# Tuning a nanobody against Arabidopsis plastid-lipid-associated protein 5

The target was probable plastid-lipid-associated protein 5, a chloroplast protein of Arabidopsis thaliana. Its modelled binding site was a largely hydrophobic surface of strands, bordered by loops and helical segments.

Target sequence, possibly a single domain: IQAVFSFPPRNGGAEKRKQLKHELVEAIEPLERGATASPDDQLLIDQLARKVEAVNPTKEPLKSDLINGKWELIYTTSAAILQAKKPRFLRSLTNYQCINMDTLKVQRMETWPFYNSVTGDLTPLNSKTVAVKLQVFKILGFIPVKAPDGTARGELEITYVDEELRISRGKGNLLFILKMFDPTYRIPL

Starting nanobody: QLQLVETGGGLVKPGGSLRLSCVVSGFTSSSNFMAWVRQAPGKELEWVSSIILDDGKTYYEDSVKGRFTISTDNAKNTLYLQMSSLKPEDTAVYYCARLVLTSWDGMTYHWGQGTQVTVSS

Structure prediction before any mutation:
């Protein structure tokens, strides 16, 4: 006798997803992308992020076209990105992370004040995890600098993606939460 | 931990000269790129000059070309900015910066606390 376990409510998943995303984004808003987050704040954001990840509509994120484009970083635990001990005016105003799975390229971009960017290569490890190797910085929008060996490599797991939001995780409890900024952007060759 | 300390600022008359120094301590495996950046009162940060330490190639913002010279002394881990023909519009806090890639996930400048340059009669 066959039991059927695949009949979720018709629209309950989409409505729950929308509510969970709203709660996560709202909790992030006062934290200056994470720069002012206390340890308790970081725990709360991680818990809210895991609730969103549990309702991920995309089973194989790296095979979905949703991953491609320019994403705006709205929250991270990365001290290297946050620079929380520096005066606020020396921190980048906006950070983007761009992905193109057709060309296997990644690009990080900062806007004002310095417009730094870095471009690198992606190597898929499975349907949701990529190896990252950063190659070339572009400083102030025009000065090319090679990425140093040893620190230019990492791994990124895409744990959630839809049309509006992406959650990614790296080693050492790194968490990145991004919103879609431009789904048509493609990293220059 | 990488630290940058700027010195050499002060009050100078228009047409005068100053040499800023930035002493770097605490090694990192970051890039070989360093810069001077300034902020005038009530203005946004603006880039002034950069040097790529590997090949010594230098870059200057248009308004300072021919007046400012960036250089390094690797033996002393020091970056310099020689400023001449100073103008009142050069009045600013000057920061030394070094590009830091401390992990694959972060690209940013590491900053000093700045040194004040005031150009006035």
């Amino acid at each position: 006798i066959q039991a059927v376990f695949s009949f979720p409510p018709r629209n309950g998943g989409a409505e729950k997803r929308k509510q969970l995303k709203h709660e996560l984004v709202e909790a992030i808003e006062p934290l200056e992308r994470g720069a002012t987050a206390s340890p308790d704040d970081q725990l709360l954001i991680d818990q809210l992020a895991r609730k969103v990840e549990a309702v991920n509509p995309t089973k194989e994120p790296l095979k979905s076209d949703l991953i491609n484009g320019k994403w705006e970083l709205i929250y991270t635990t990365s001290a290297a990105i946050l620079q929380a001990k520096k005066p606020r005016f020396l921190r980048s105003l906006t950070n983007y992370q761009c992905i193109n799975m057709d060309t296997l390229k990644v690009q990080r971009m900062e806007t004002w004040p310095f417009y730094n960017s870095v471009t690198g290569d992606l190597t898929p490890l499975n349907s949701k995890t990529v190896a990252v190797k950063l190659q070339v910085f572009k400083i102030l929008g025009f000065i090319p600098v090679k990425a140093p060996d040893g620190t230019a490599r990492g791994e990124l797991e895409i744990t959630y993606v839809d049309e509006e939001l992406r959650i990614s995780r790296g080693k050492g409890n790194l968490l990145f939460i991004l919103k879609m900024f431009d789904p048509t952007y493609r990293i220059p060759l | 931990q990488l630290q940058l300390v700027e010195t050499g600022g002060g009050l100078v008359k228009p047409g005068g000269s100053l040499r800023l120094s930035c002493v770097v301590s605490g090694f990192t495996s970051s890039s070989n790129f360093m810069a001077w950046v300034r902020q005038a009162p009530g203005k946004e940060l603006e880039w002034v000059s950069s040097i790529i330490l590997d090949d010594g190639k230098t870059y200057y913002e248009d308004s300072v070309k021919g007046r400012f010279t960036i250089s390094t002394d690797n033996a002393k881990n020091t970056l310099y900015l020689q400023m001449s023909s100073l103008k009142p519009e050069d009045t600013a806090v000057y920061y030394c910066a070094r590009l830091v890639l401390t992990s694959w996930d972060g690209m940013t400048y590491h900053w000093g606390q700045g040194t004040q340059v005031t150009v006035s009669s």

The structures and binding effects described here were predicted by a model, and experiments might show something different. Numbering ran sequentially along each chain, without an antibody scheme. Each mutant was made from the best design so far, called the template, and compared with it.

## 1. S31V/L101V/M107F

S31V/L101V/M107F was favored by the calculation and became the template. In CDR1, Val31 lay against target Phe137 and Val145, where serine had made little contact. In CDR3, Val101 kept leucine's backbone hydrogen bond to target Thr151, while Phe107 reached target Arg108 and Val118 and added a backbone hydrogen bond to Gln83. Better nonpolar coverage around target Phe137 may have helped, but no single mutation could be credited.

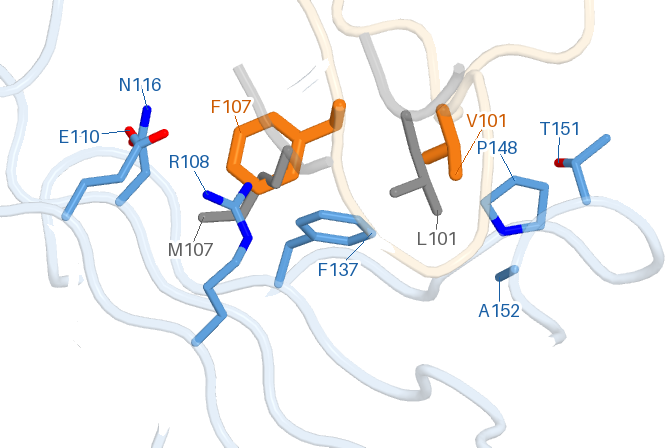
M107F and L101V near target Arg108, Phe137 and Thr151, with old side chains in gray, new ones in orange and target residues in blue. These views use one predicted model apiece and draw its polar contacts as dashes; the text goes by what most predictions agree on, which may be fewer bonds.

## 2. V31M

V31M was predicted to be harmless but brought no gain, so valine stayed. Methionine retained the contacts with target Phe137 and Val145 and extended to Pro148. A small nonpolar side chain apparently sufficed for this patch.

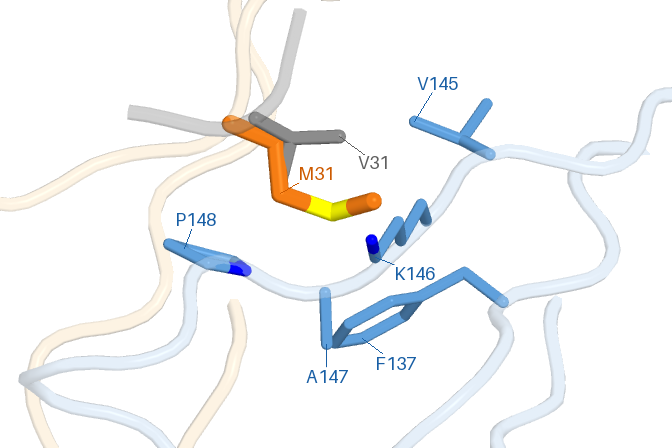
V31M beside target Phe137, Val145 and Pro148.

## 3. S29Y

The calculation was indifferent to S29Y, which was not kept. In CDR1, Ser29 had formed a hydrogen bond to target Thr151. Tyrosine gave this up and rested against target Gly150 and Thr151, perhaps an even trade of a polar interaction for surface contact.

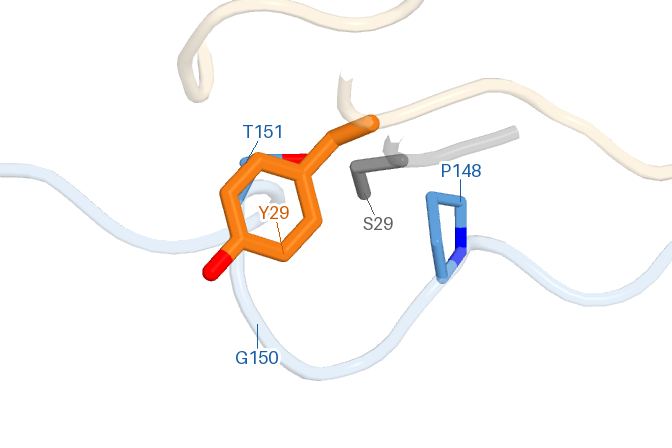
S29Y beside target Pro148, Gly150 and Thr151.

## 4. V31T/T102K/F107M

V31T/T102K/F107M was neither a better nor a poorer predicted binder, and the template stood. Thr31 touched target Pro148 in place of Phe137 and Val145, while Lys102 in CDR3, like threonine before it, only grazed the target. Met107 lost target Arg108 and Val118 but held Phe137 and reached Ile139. A new salt bridge between binder Glu44 and target Arg88 may have offset the losses.

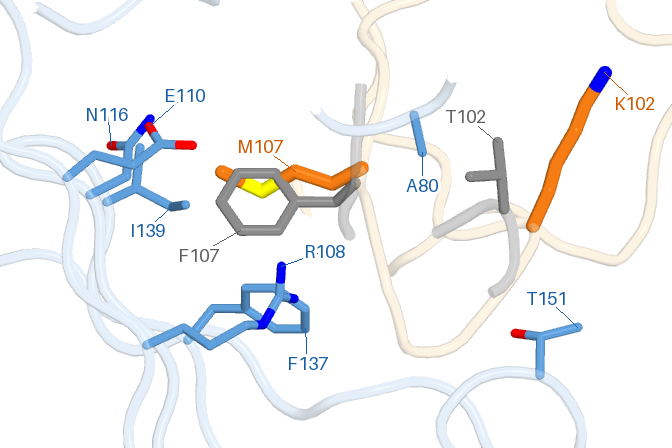
F107M and T102K with target Arg108, Phe137, Ile139 and Thr151.

## 5. I52V/Y109F

I52V/Y109F gave a better predicted binder, and both mutations were carried forward. Removing the hydroxyl from Tyr109 in CDR3 cost a hydrogen bond to target Asn116, but the ring now met target Ile139, and the backbone bond to Lys86 survived. In CDR2, the shorter Val52 drew away from target Ile143. Pairing phenylalanine with an aliphatic partner was a plausible source of the gain, although neither mutation was tested alone.

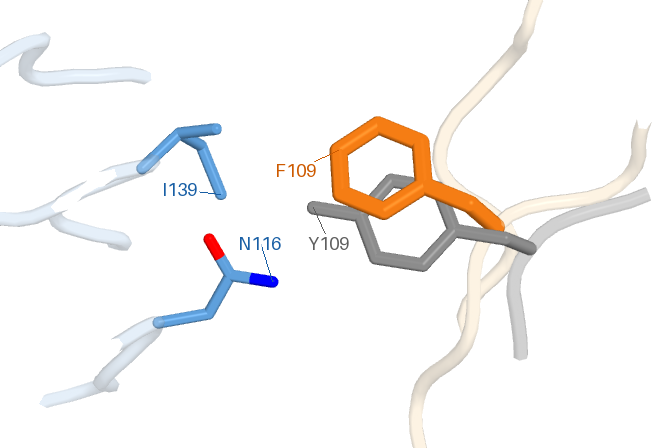
Y109F with target Asn116 and Ile139.

## 6. F107M

On its own, F107M was predicted to be neutral and was not adopted. Phenylalanine had spread across target Arg108, Glu110, Asn116, Ser117, Val118 and Phe137, whereas methionine kept only Phe137. Backbone hydrogen bonds appeared between binder Ser103 and target Thr151, and between binder Trp104 and target Arg108. These may have balanced the lost packing, which included binder Leu99 against target Phe137 and binder Ser29 against target Thr151.

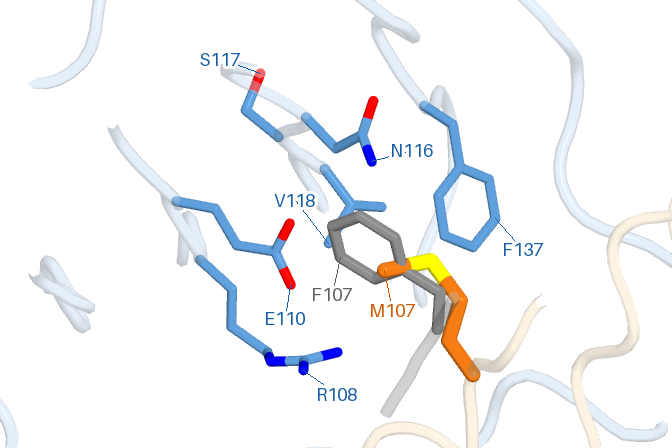
F107M among target Arg108, Asn116, Val118 and Phe137.

## 7. F107V

F107V was predicted to be helpful and entered the template. Like methionine, valine touched only target Phe137, and the same backbone bonds appeared at binder Ser103 and Trp104, so those bonds alone could not explain the gain. Valine, however, spared the Leu99 contact with target Phe137 and the Ser29 contact with target Thr151. Its compact, branched side chain may have let CDR3 settle with less disturbance to its neighbors.

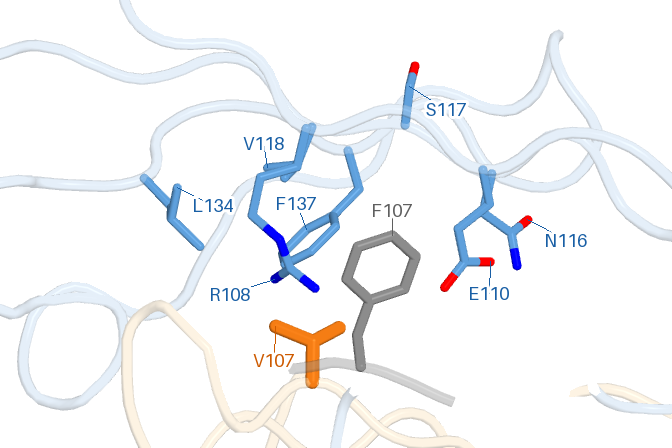
F107V among target Arg108, Val118, Leu134 and Phe137.

## 8. T108K/F109Q

The calculation strongly disfavored T108K/F109Q, and it was discarded. In the template's CDR3, Thr108 had rested on target Ala80 and Phe109 on target Ile139. The mutant could not be placed reliably on the target, so its contacts were unknown. Long charged or polar side chains probably suited these nonpolar partners poorly, though either mutation could have been responsible.

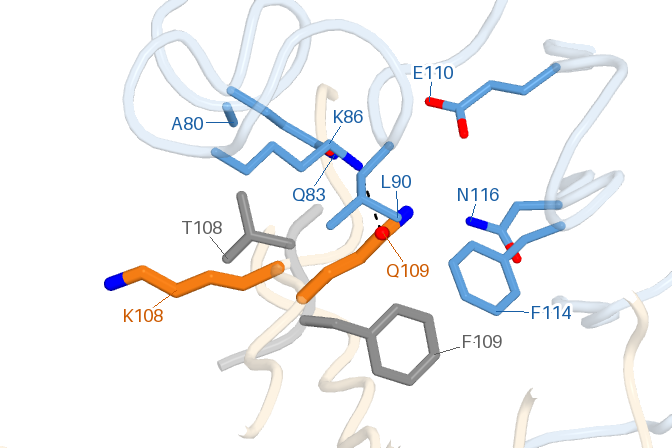
F109Q and T108K with target Ala80, Gln83, Lys86 and Phe114.

## 9. V52I/V101Y/V107F

V52I/V101Y/V107F was a much poorer predicted binder and was set aside. Ile52 gained contact with target Ile143 and Val145, and Phe107 with Arg108, Ser117 and Val118. Tyr101 reached target Ala147, but both it and binder Ser103 lost their backbone bonds to target Thr151. Because Ile52 and Phe107 had served in earlier templates, suspicion fell on the bulky tyrosine displacing the loop, although undoing earlier gains may also have contributed.

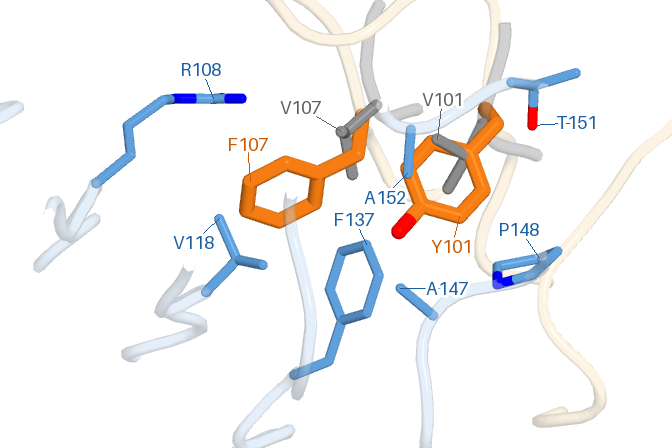
V101Y and V107F near target Arg108, Phe137, Ala147 and Thr151.

## 10. V52I/S103G/V107M

V52I/S103G/V107M was predicted to be very harmful, leaving the template unchanged. Ile52 met target Val145, Met107 added target Arg108 and Val118, and Gly103 preserved serine's backbone bond to target Thr151. These local contacts did not explain the decline. Elsewhere, binder Val101 lost its bond to target Thr151 and Trp104 its packing against target Arg153, possibly because glycine loosened CDR3.

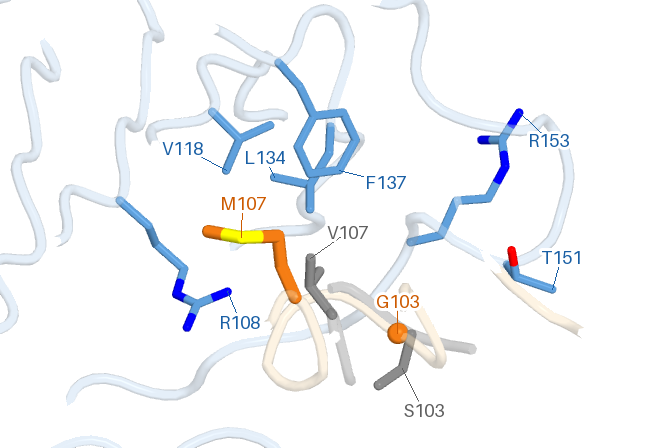
V107M and S103G near target Arg108, Phe137, Thr151 and Arg153.

## 11. D54N/Y59V

The CDR2 pair D54N/Y59V was heavily disfavored by the calculation and dropped. Tyr59 had covered target Phe142 and Ile143, while valine scarcely reached Phe142. Asp54 had brushed target Lys146, and asparagine made no lasting contact. Lost aromatic packing seemed the likelier cause, but removing a negative charge near the lysine could also have mattered.

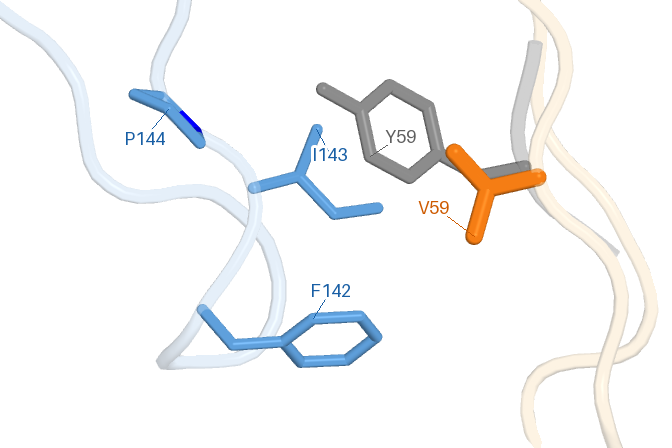
Y59V beside target Phe142, Ile143 and Pro144.

## 12. W104V

W104V alone produced a far poorer predicted binder, so tryptophan remained. This CDR3 residue had contacted target Arg108, Val132, Leu134, Arg153, Gly154, Leu156 and Phe176. Valine kept the backbone bond to Arg108 but lost the one to Arg153, and it lay against only Val132, Gly154 and Leu156. The broad indole ring apparently filled a space that a small hydrophobic side chain could not.

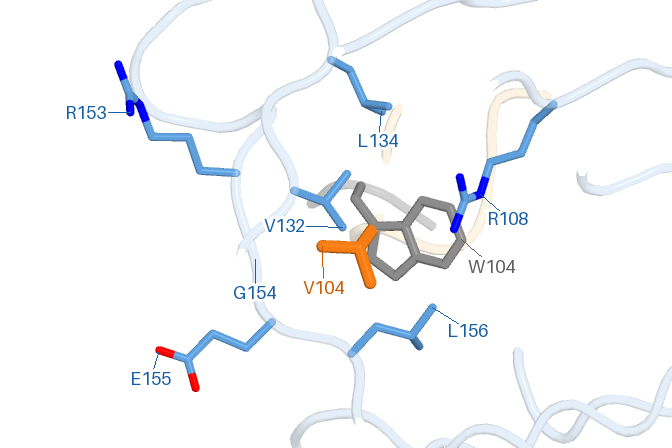
W104V among target Val132, Leu134, Arg153 and Leu156.

## 13. T102F/S103G/V107F

T102F/S103G/V107F was predicted to be harmful and was not retained. Phe102 found target Ala80, Gly103 kept its bond to target Thr151, and Phe107 covered more surface than valine had. However, backbone bonds from binder Val101 to target Thr151 and from binder Trp104 to target Arg108 disappeared. Phenylalanine had already compared poorly with valine at position 107, so this reversal may have explained some or all of the decline.

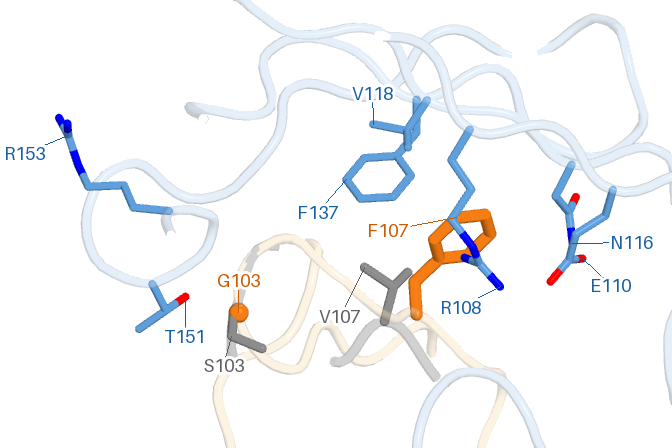
V107F and S103G with target Arg108, Asn116, Phe137 and Thr151.

## 14. V31L/S50V/F109M

V31L/S50V/F109M was neither favored nor disfavored by the calculation, and the template was kept. Leu31 added contact with target Phe137, and Val50 in CDR2 engaged target Ile143, which serine had only skimmed. Met109 held the backbone bond to target Lys86 but left Ile139. Binder Phe33 and Trp47 also lost some packing, so gains and losses may have cancelled.

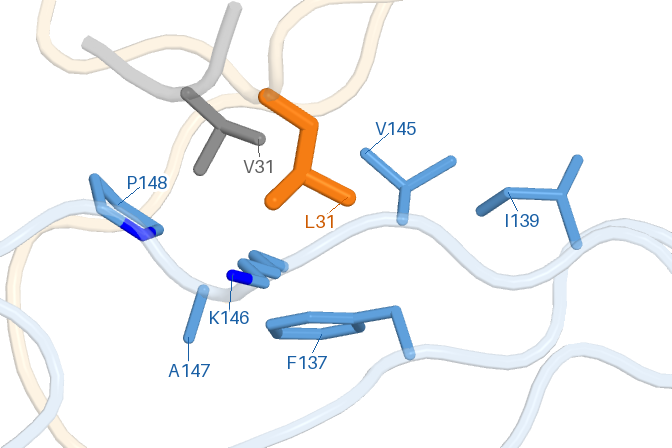
V31L beside target Phe137, Val145 and Pro148.

## The resulting design and its lessons

The best design was mutant 7, which carried S31V/I52V/L101V/M107V/Y109F relative to the start. It was a far better predicted binder than the starting nanobody, with an interface modelled at moderate confidence.

Final sequence: QLQLVETGGGLVKPGGSLRLSCVVSGFTSSVNFMAWVRQAPGKELEWVSSIVLDDGKTYYEDSVKGRFTISTDNAKNTLYLQMSSLKPEDTAVYYCARLVVTSWDGVTFHWGQGTQVTVSS

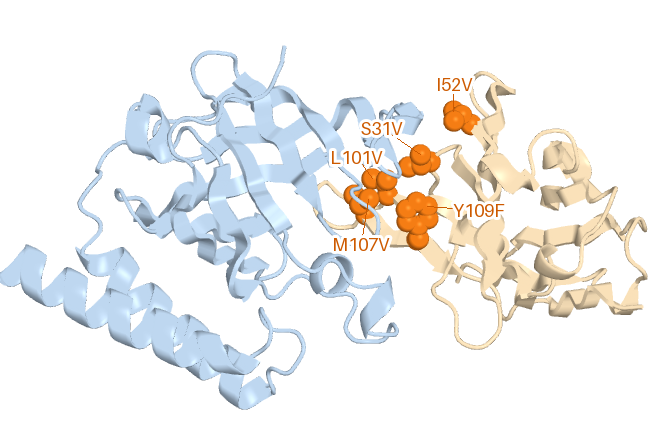
The final complex, with the target in pale blue, the binder in pale orange and side chains that differ from the start as orange spheres.

The predictions favored a hydrophobic interface centered on CDR3. Binder Trp104 supplied a large aromatic anchor among the target's strands, while compact valines at 101 and 107 joined Leu99 around target Phe137. Backbone hydrogen bonds to target Thr151, Arg108 and Arg153 appeared to position this loop. Binder Thr108 and Phe109 offered nonpolar surface to target Ala80 and Ile139.

Outside CDR3, the predictions favored keeping aromatic Tyr59 against target Phe142 and Ile143, whereas binder positions 29 and 31 tolerated larger side chains. Binder Phe33 and Trp47 added aromatic packing and Asp105 formed a hydrogen bond to target Ser78, but these, like Leu99, were never varied.

The changes to avoid, on these predictions, were shrinking Trp104, replacing Asp54 and Tyr59 together, and putting long polar side chains at both 108 and 109. Combinations containing Tyr101 or Gly103 also fared poorly. Extra side-chain contact did not improve predicted binding when it came at the expense of CDR3's backbone bonds to target Thr151.